Scientist: A phenylalanine sits between two glycines on a loop of our target, elongation factor 1-beta from Thermoplasmatales. The target sequence is: MVQLRILPESVDVNLKDLRVAITASIEKLCTINEVKEEEIGFGLSALLFSVIVPDEEGKIDSVENAISSVKNVSQVDTRDVTLI

The starting design is a 93-residue minibinder: SNALRSARIEIYYDPTNDRAELYGASPEMRLLFRAFIKAVRRLVRAASSDEDAIDLIDSYVRRTLRRLKRLFPRIIFIVSFRVGDYERTLIAQ

How does it meet that ring?

Colleague: The ring is target F42, surrounded by binder L32, A35 and F36 from helix 1 and Y60 and T64 from helix 2. Binder L31 lies against target L7 and L44, while L68 and L71 cover target I40. Salt bridges join binder E28, K38 and R67 to target R5, D12 and E39, respectively. All structures and binding effects here are computed estimates, untested by experiment. Each mutant is compared with the baseline, the best design so far.

Scientist: Is L32M+R67S something I'd regret ordering?

Colleague: Probably; predicted binding gets much worse. Binder L32 rests against target G41, F42 and L44, and R67 lies along E39 and I40. Methionine is more flexible than leucine, and serine cannot keep the salt bridge. The mutant has no reliable pose, so its contacts are unknown, and either substitution could be responsible.

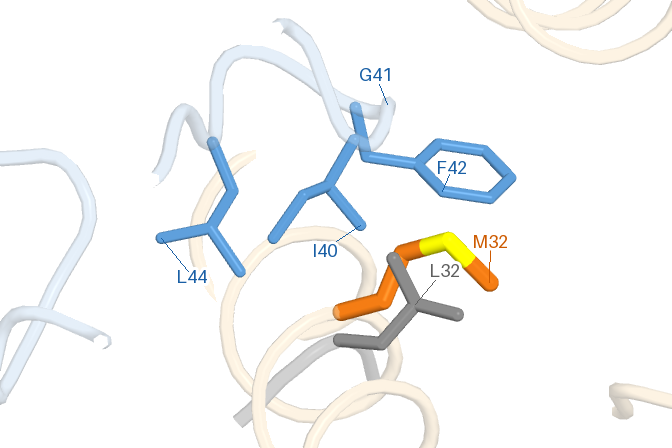
L32M is shown by target G41, F42 and L44, with the old side chain gray, the new one orange and target residues blue. Here and below, any dashes link polar atoms that lie close in one sampled model; the text follows the consensus of the predictions, so the two can differ.

Scientist: Is binding diminished in the K38R+L71F mutant?

Colleague: Yes, sharply, in the prediction, and its placement is uncertain. Binder K38 touches target V11 and pairs with D12, while L71 meets I40. Arginine keeps the charge with a broader tip, and phenylalanine adds a rigid ring. Either might fit poorly, but their effects can't be separated.

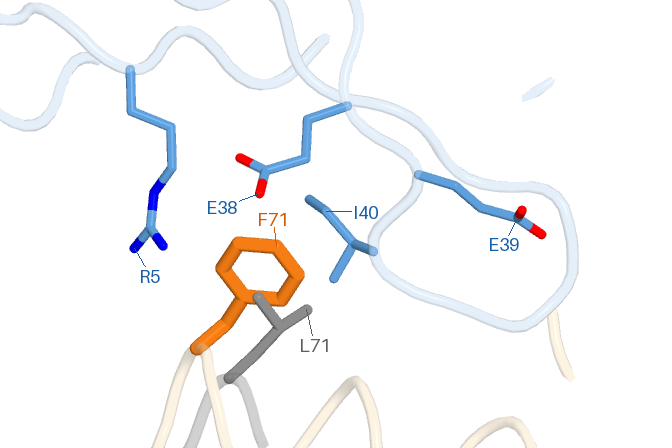
L71F is shown with target R5, E38, E39 and I40.

Scientist: Is complex formation favoured or disfavoured by L71A?

Colleague: Strongly disfavoured, by the modelling, with no dependable pose. Alanine probably falls short of target I40, which the leucine reaches from helix 2. As this substitution stands alone, it suggests that covering that hydrophobic strand residue matters.

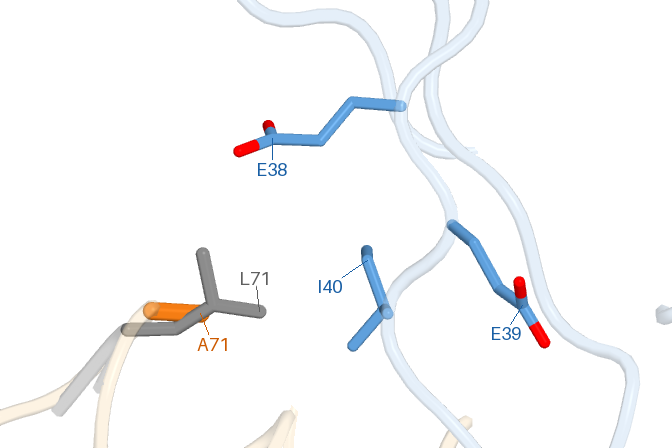
L71A is shown beside target E38, E39 and I40.

Scientist: Should I prioritize F36M when choosing which binders to make?

Colleague: No, deprioritize it; predicted binding falls steeply. Binder F36 meets target F42, one aromatic ring against another, whereas the mutant finds no convincing position. Methionine is hydrophobic too, so I infer that the ring's flat, rigid shape is what helps.

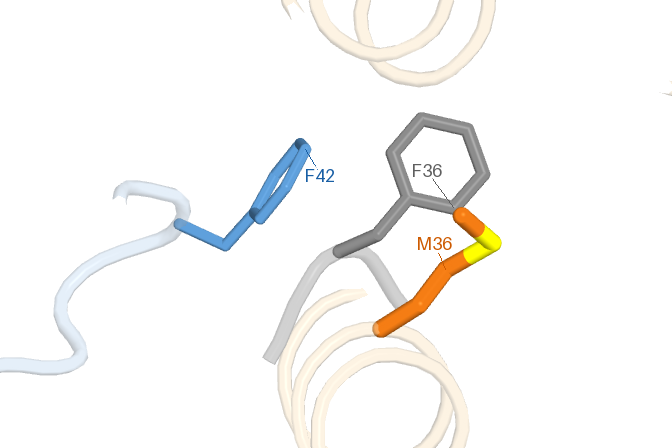
F36M is shown next to target F42.

Scientist: Would I regret ordering A35G+R67I?

Colleague: Probably; binding is expected to be far weaker, and the arrangement is unresolved. Glycine removes the methyl group that binder A35 sets against target F42, and it can loosen a helix. Isoleucine at 67 offers no polar group to target E39. Neither substitution can be blamed alone.

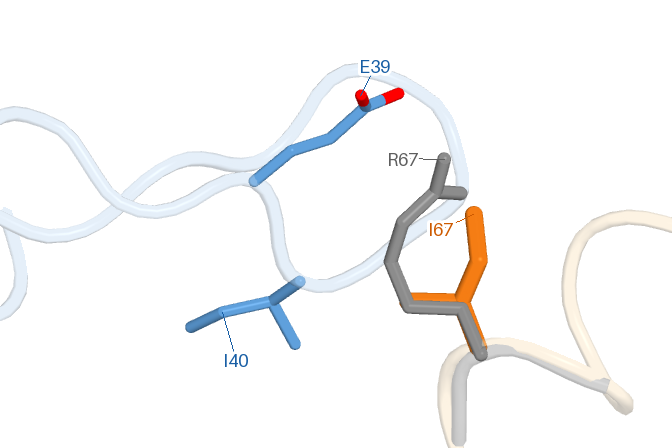
R67I is shown near target E39 and I40, with the mutant laid onto the earlier design's pose.

Scientist: Does L31D diminish binding?

Colleague: Yes, greatly, as modelled, leaving no trustworthy pose. Binder L31 lies against target L7 and L44. Aspartate would put a short, charged side chain on that hydrophobic patch, near the acidic target E9, which plausibly costs both contact and favourable contact with water.

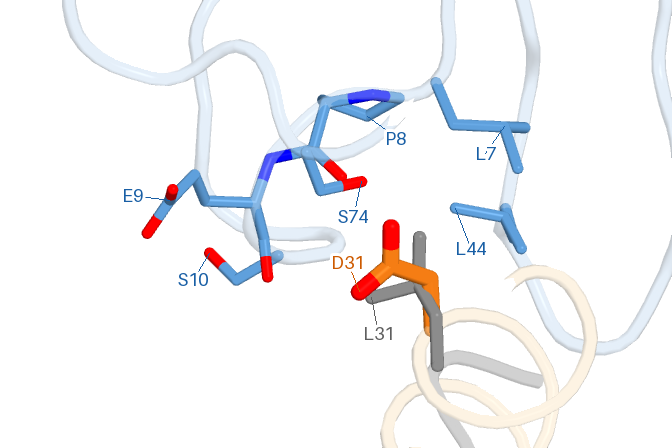
L31D is shown near target L7, E9 and L44, with the mutant superimposed on the earlier design's pose.

Scientist: Does L4S favour or disfavour the complex?

Colleague: It favours it in the prediction, and this mutant becomes the baseline. Binder position 4 is in a loop, and neither leucine nor serine there keeps a contact with the target. Elsewhere, binder A35 gains target V11 and V61 gains F42. Binder E28 no longer sits near the like charge of target D77, and L31 leaves L44, now touching L7 and E9. Those shifts may help, but the contacts don't explain how this distant substitution produces them.

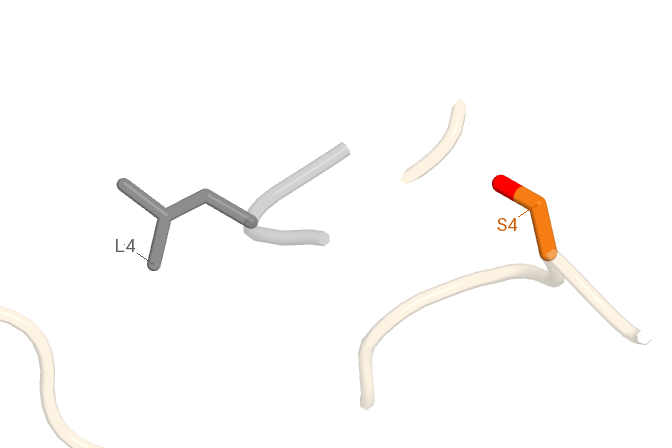
L4S is shown with the old binder laid onto the new pose and no target residue close enough to draw.

Scientist: With L4S carried forward, should I prioritize A35I?

Colleague: No; computed binding drops a long way, and the binder has no well-defined placement. Binder A35 fits against both target V11 and F42 with just a methyl group. Isoleucine's branched bulk probably has no room there and holds helix 1 away.

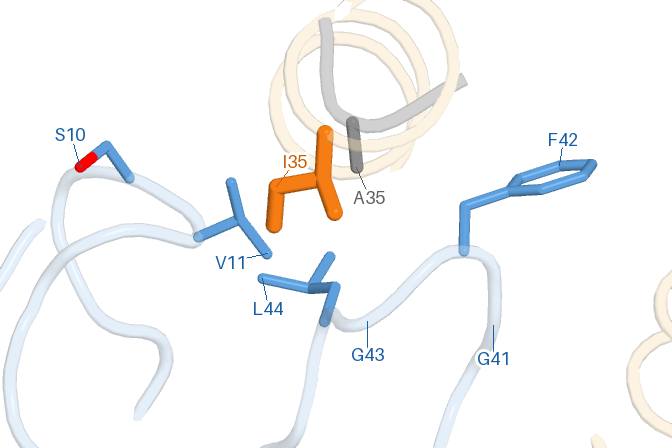
A35I is shown near target V11, F42 and L44, with the mutant overlaid on the earlier design's pose.

Scientist: Is L31R+F36Y an order I'd regret?

Colleague: Probably; predicted binding is much poorer, with no credible pose. Binder L31 touches target L7 and E9. Arginine could in principle pair with E9, but it also brings charge beside L7. Tyrosine adds a hydroxyl to the ring facing target F42. The pair doesn't reveal which hurts.

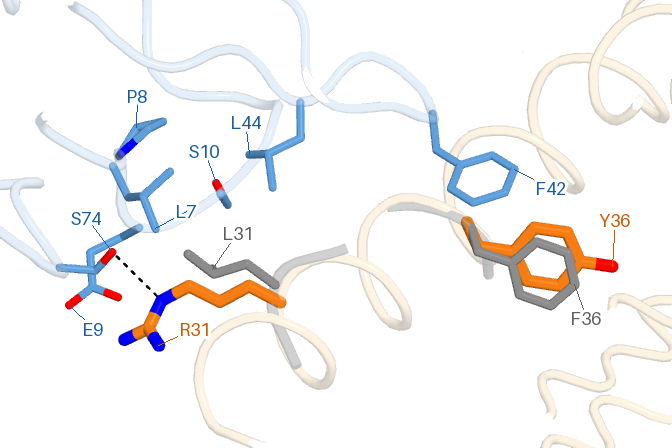
L31R+F36Y is shown with target L7, E9, F42 and L44.

Scientist: Is binding diminished with L32P?

Colleague: Yes, heavily, according to the prediction, and the docking is uncertain. Binder L32 spans target G41, F42 and L44. Proline has less reach and lacks the backbone hydrogen that a helix needs, so it may both lose those contacts and distort helix 1.

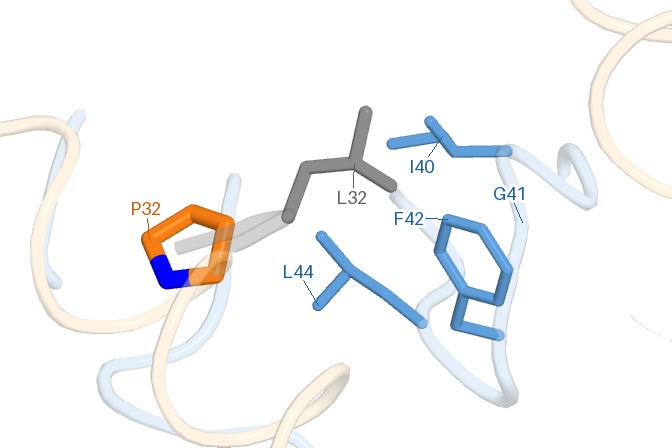
L32P is shown by target G41, F42 and L44, with the mutant placed on the earlier design's pose.

Scientist: Is complex formation favoured or disfavoured by V61S?

Colleague: Strongly disfavoured in the model, which settles on no clear pose. In the baseline, binder V61 touches target F42 from helix 2. Serine is smaller and polar, so it likely weakens the hydrophobic lining around the ring, and perhaps the binder's own core.

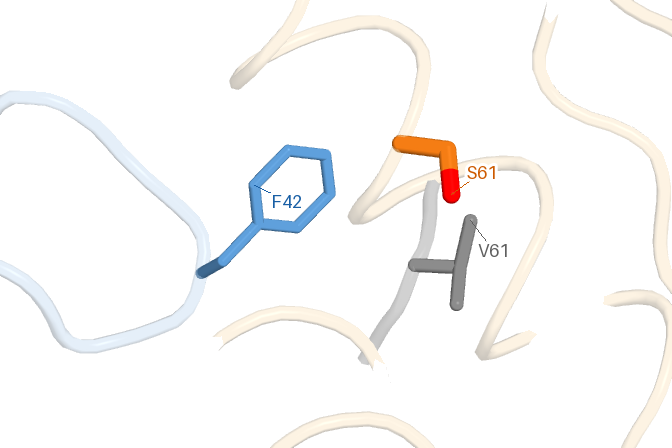
V61S is shown beside target F42.

Scientist: Should L31M be a priority?

Colleague: No; expected binding falls sharply, and its contacts can't be assigned. Methionine keeps the hydrophobic character that binder L31 presents to target L7 and E9, but it is unbranched and more mobile. Leucine's particular shape may matter, though the contacts don't explain so large a loss.

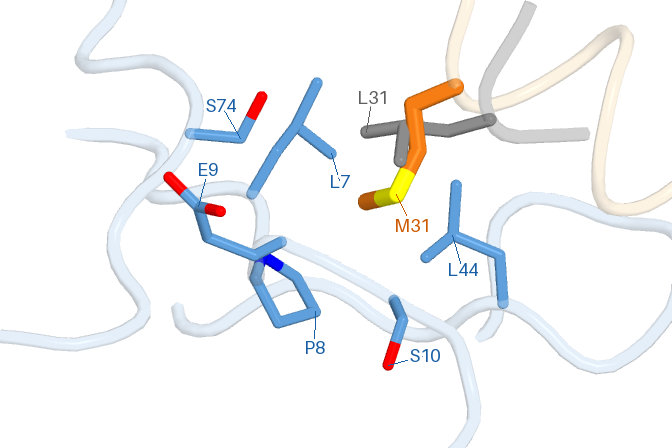
L31M is shown with target L7, P8, E9 and L44.

Scientist: Would I regret ordering R30E+R67N?

Colleague: No, it improves predicted binding and becomes the baseline. Binder position 30, in helix 1, has no lasting target contact as either residue. At 67, arginine's salt bridge to target E39 and its contact along E39 and I40 give way to hydrogen bonding between asparagine and the backbone of those residues.

A short amide suits an exposed strand edge, since it can both donate and accept hydrogen bonds. The serine and isoleucine in the earlier pairs lack that group. Still, R30E arrives with it and reverses a charge, so neither gets sole credit.

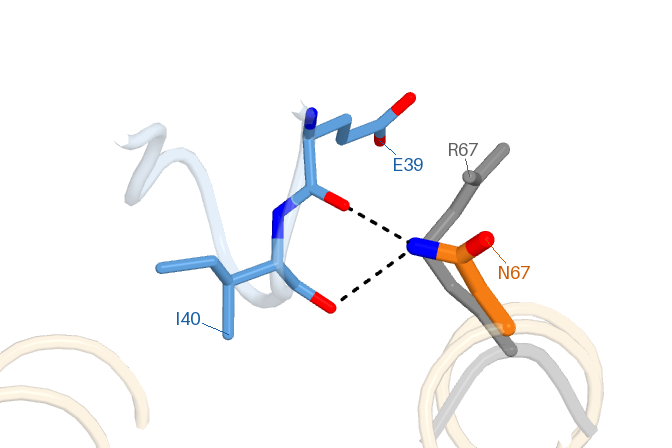
R67N is shown beside target E39 and I40.

Scientist: On that baseline, does A39K+L71N diminish binding?

Colleague: Yes, by a wide computed margin, with no reliable placement. Binder A39 touches target F42 in the baseline, and L71 meets E38 and I40. Lysine would bring a long, charged chain to the ring, while asparagine would take hydrophobic cover from I40. The latter echoes L71A, but either could contribute.

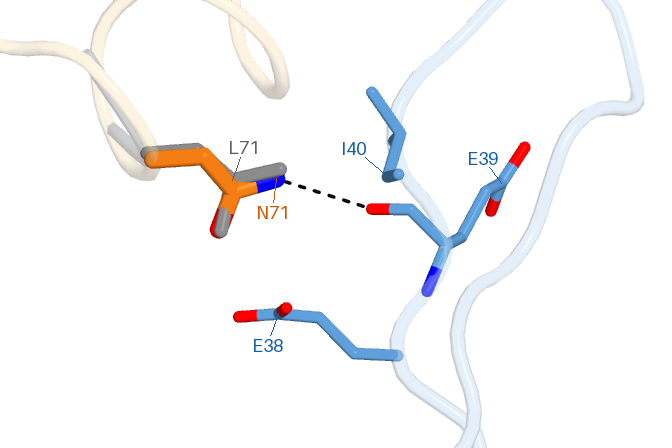
L71N is shown with target E38, E39 and I40.

Scientist: Does L31I+F36Y favour or disfavour complex formation?

Colleague: It strongly disfavours it in the prediction, though here the new contacts are defined. Binder I31 keeps target L7 and trades E9 for L44, and Y36 still meets F42. However, binder A35 loses target V11, and both A39 and V61 lose F42. I infer that the ring sits less snugly. The altered branching or the added hydroxyl could cause that, and neither appears alone.

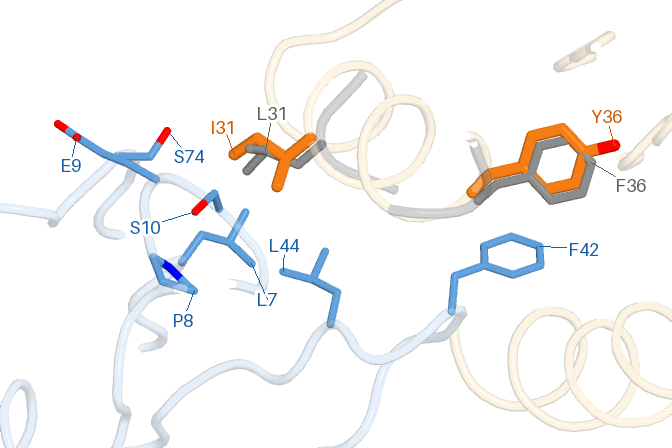
L31I+F36Y is shown with target L7, E9, F42 and L44.

Scientist: Should I prioritize L31S+A35L?

Colleague: No, modelled binding falls far below the baseline, and the pose is doubtful. Serine would withdraw most of binder L31's surface from target L7 and E9. Leucine at 35 would crowd the space by target V11 and F42. Both readings agree with the single substitutions at these positions, but their shares are unknown.

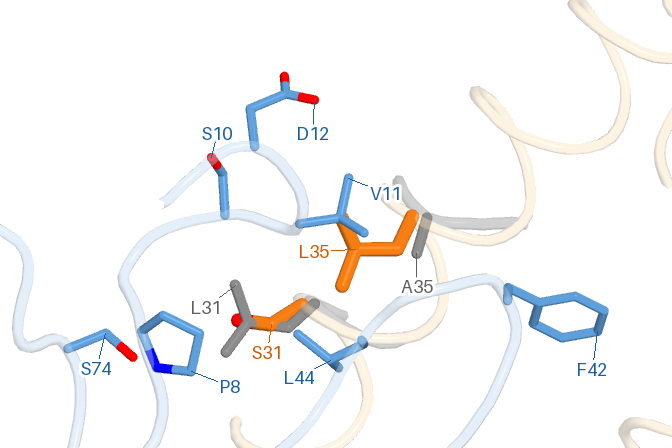
L31S+A35L is shown near target V11, F42 and L44, with the mutant laid over the earlier design's pose.

Scientist: Is R63L+T64Y something I'd regret ordering?

Colleague: Probably; predicted binding gets much worse, with no convincing complex. Binder R63 has no persistent target contact, while T64 sits against target G41 and F42. Glycine lets a helix come close, so tyrosine may be too large there. An effect of R63L can't be excluded.

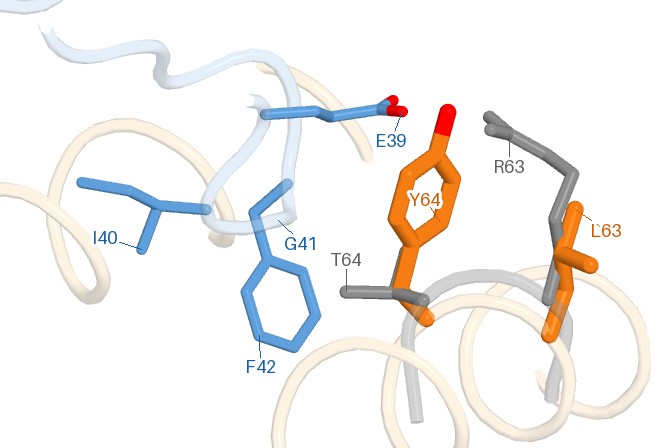
R63L+T64Y is shown with target E39, I40, G41 and F42.

Scientist: Which design comes out best overall?

Colleague: The one carrying L4S+R30E+R67N. It is predicted to bind far better than the start, with a confidently modelled interface. Its sequence is: SNASRSARIEIYYDPTNDRAELYGASPEMELLFRAFIKAVRRLVRAASSDEDAIDLIDSYVRRTLRNLKRLFPRIIFIVSFRVGDYERTLIAQ

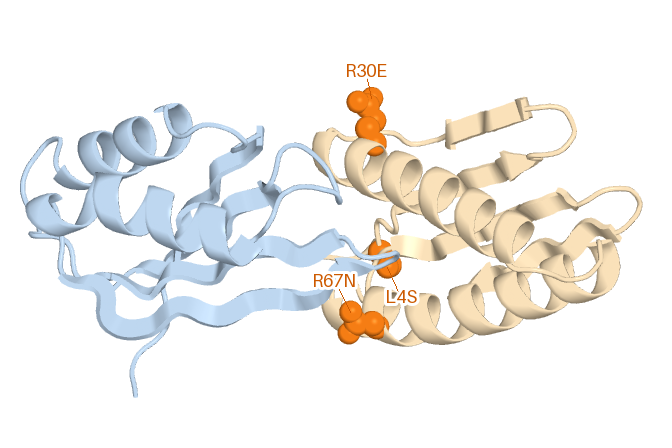
The whole final complex is shown with the target pale blue, the binder pale orange and the side chains that differ from the start as orange spheres.

Scientist: So what does this target want from a binder?

Colleague: The predictions favour a close-fitting, largely hydrophobic pocket for target F42, made from binder L32, A35, F36, A39, Y60, V61 and T64. Single substitutions support leucine over proline at 32, a small side chain at 35, phenylalanine at 36 and a hydrophobic residue at 61. The case for keeping 39 and 64 small rests on paired substitutions.

On either side, they favour leucine at binder 31 against target L7, and leucine at 71, alongside L68, over target I40. The best design also keeps binder E28 and K38 paired with target R5 and D12, though neither bridge is examined alone. It gives up the bridge to target E39 for asparagine at 67 against the strand backbone, together with glutamate at 30 and serine at 4 away from the interface.

They argue against bulk in the tight spaces around F42, polar or charged groups on the hydrophobic patches, and proline within helix 1. Even conservative replacements such as L31M and F36M fare badly, so shape appears to matter as well as hydrophobicity.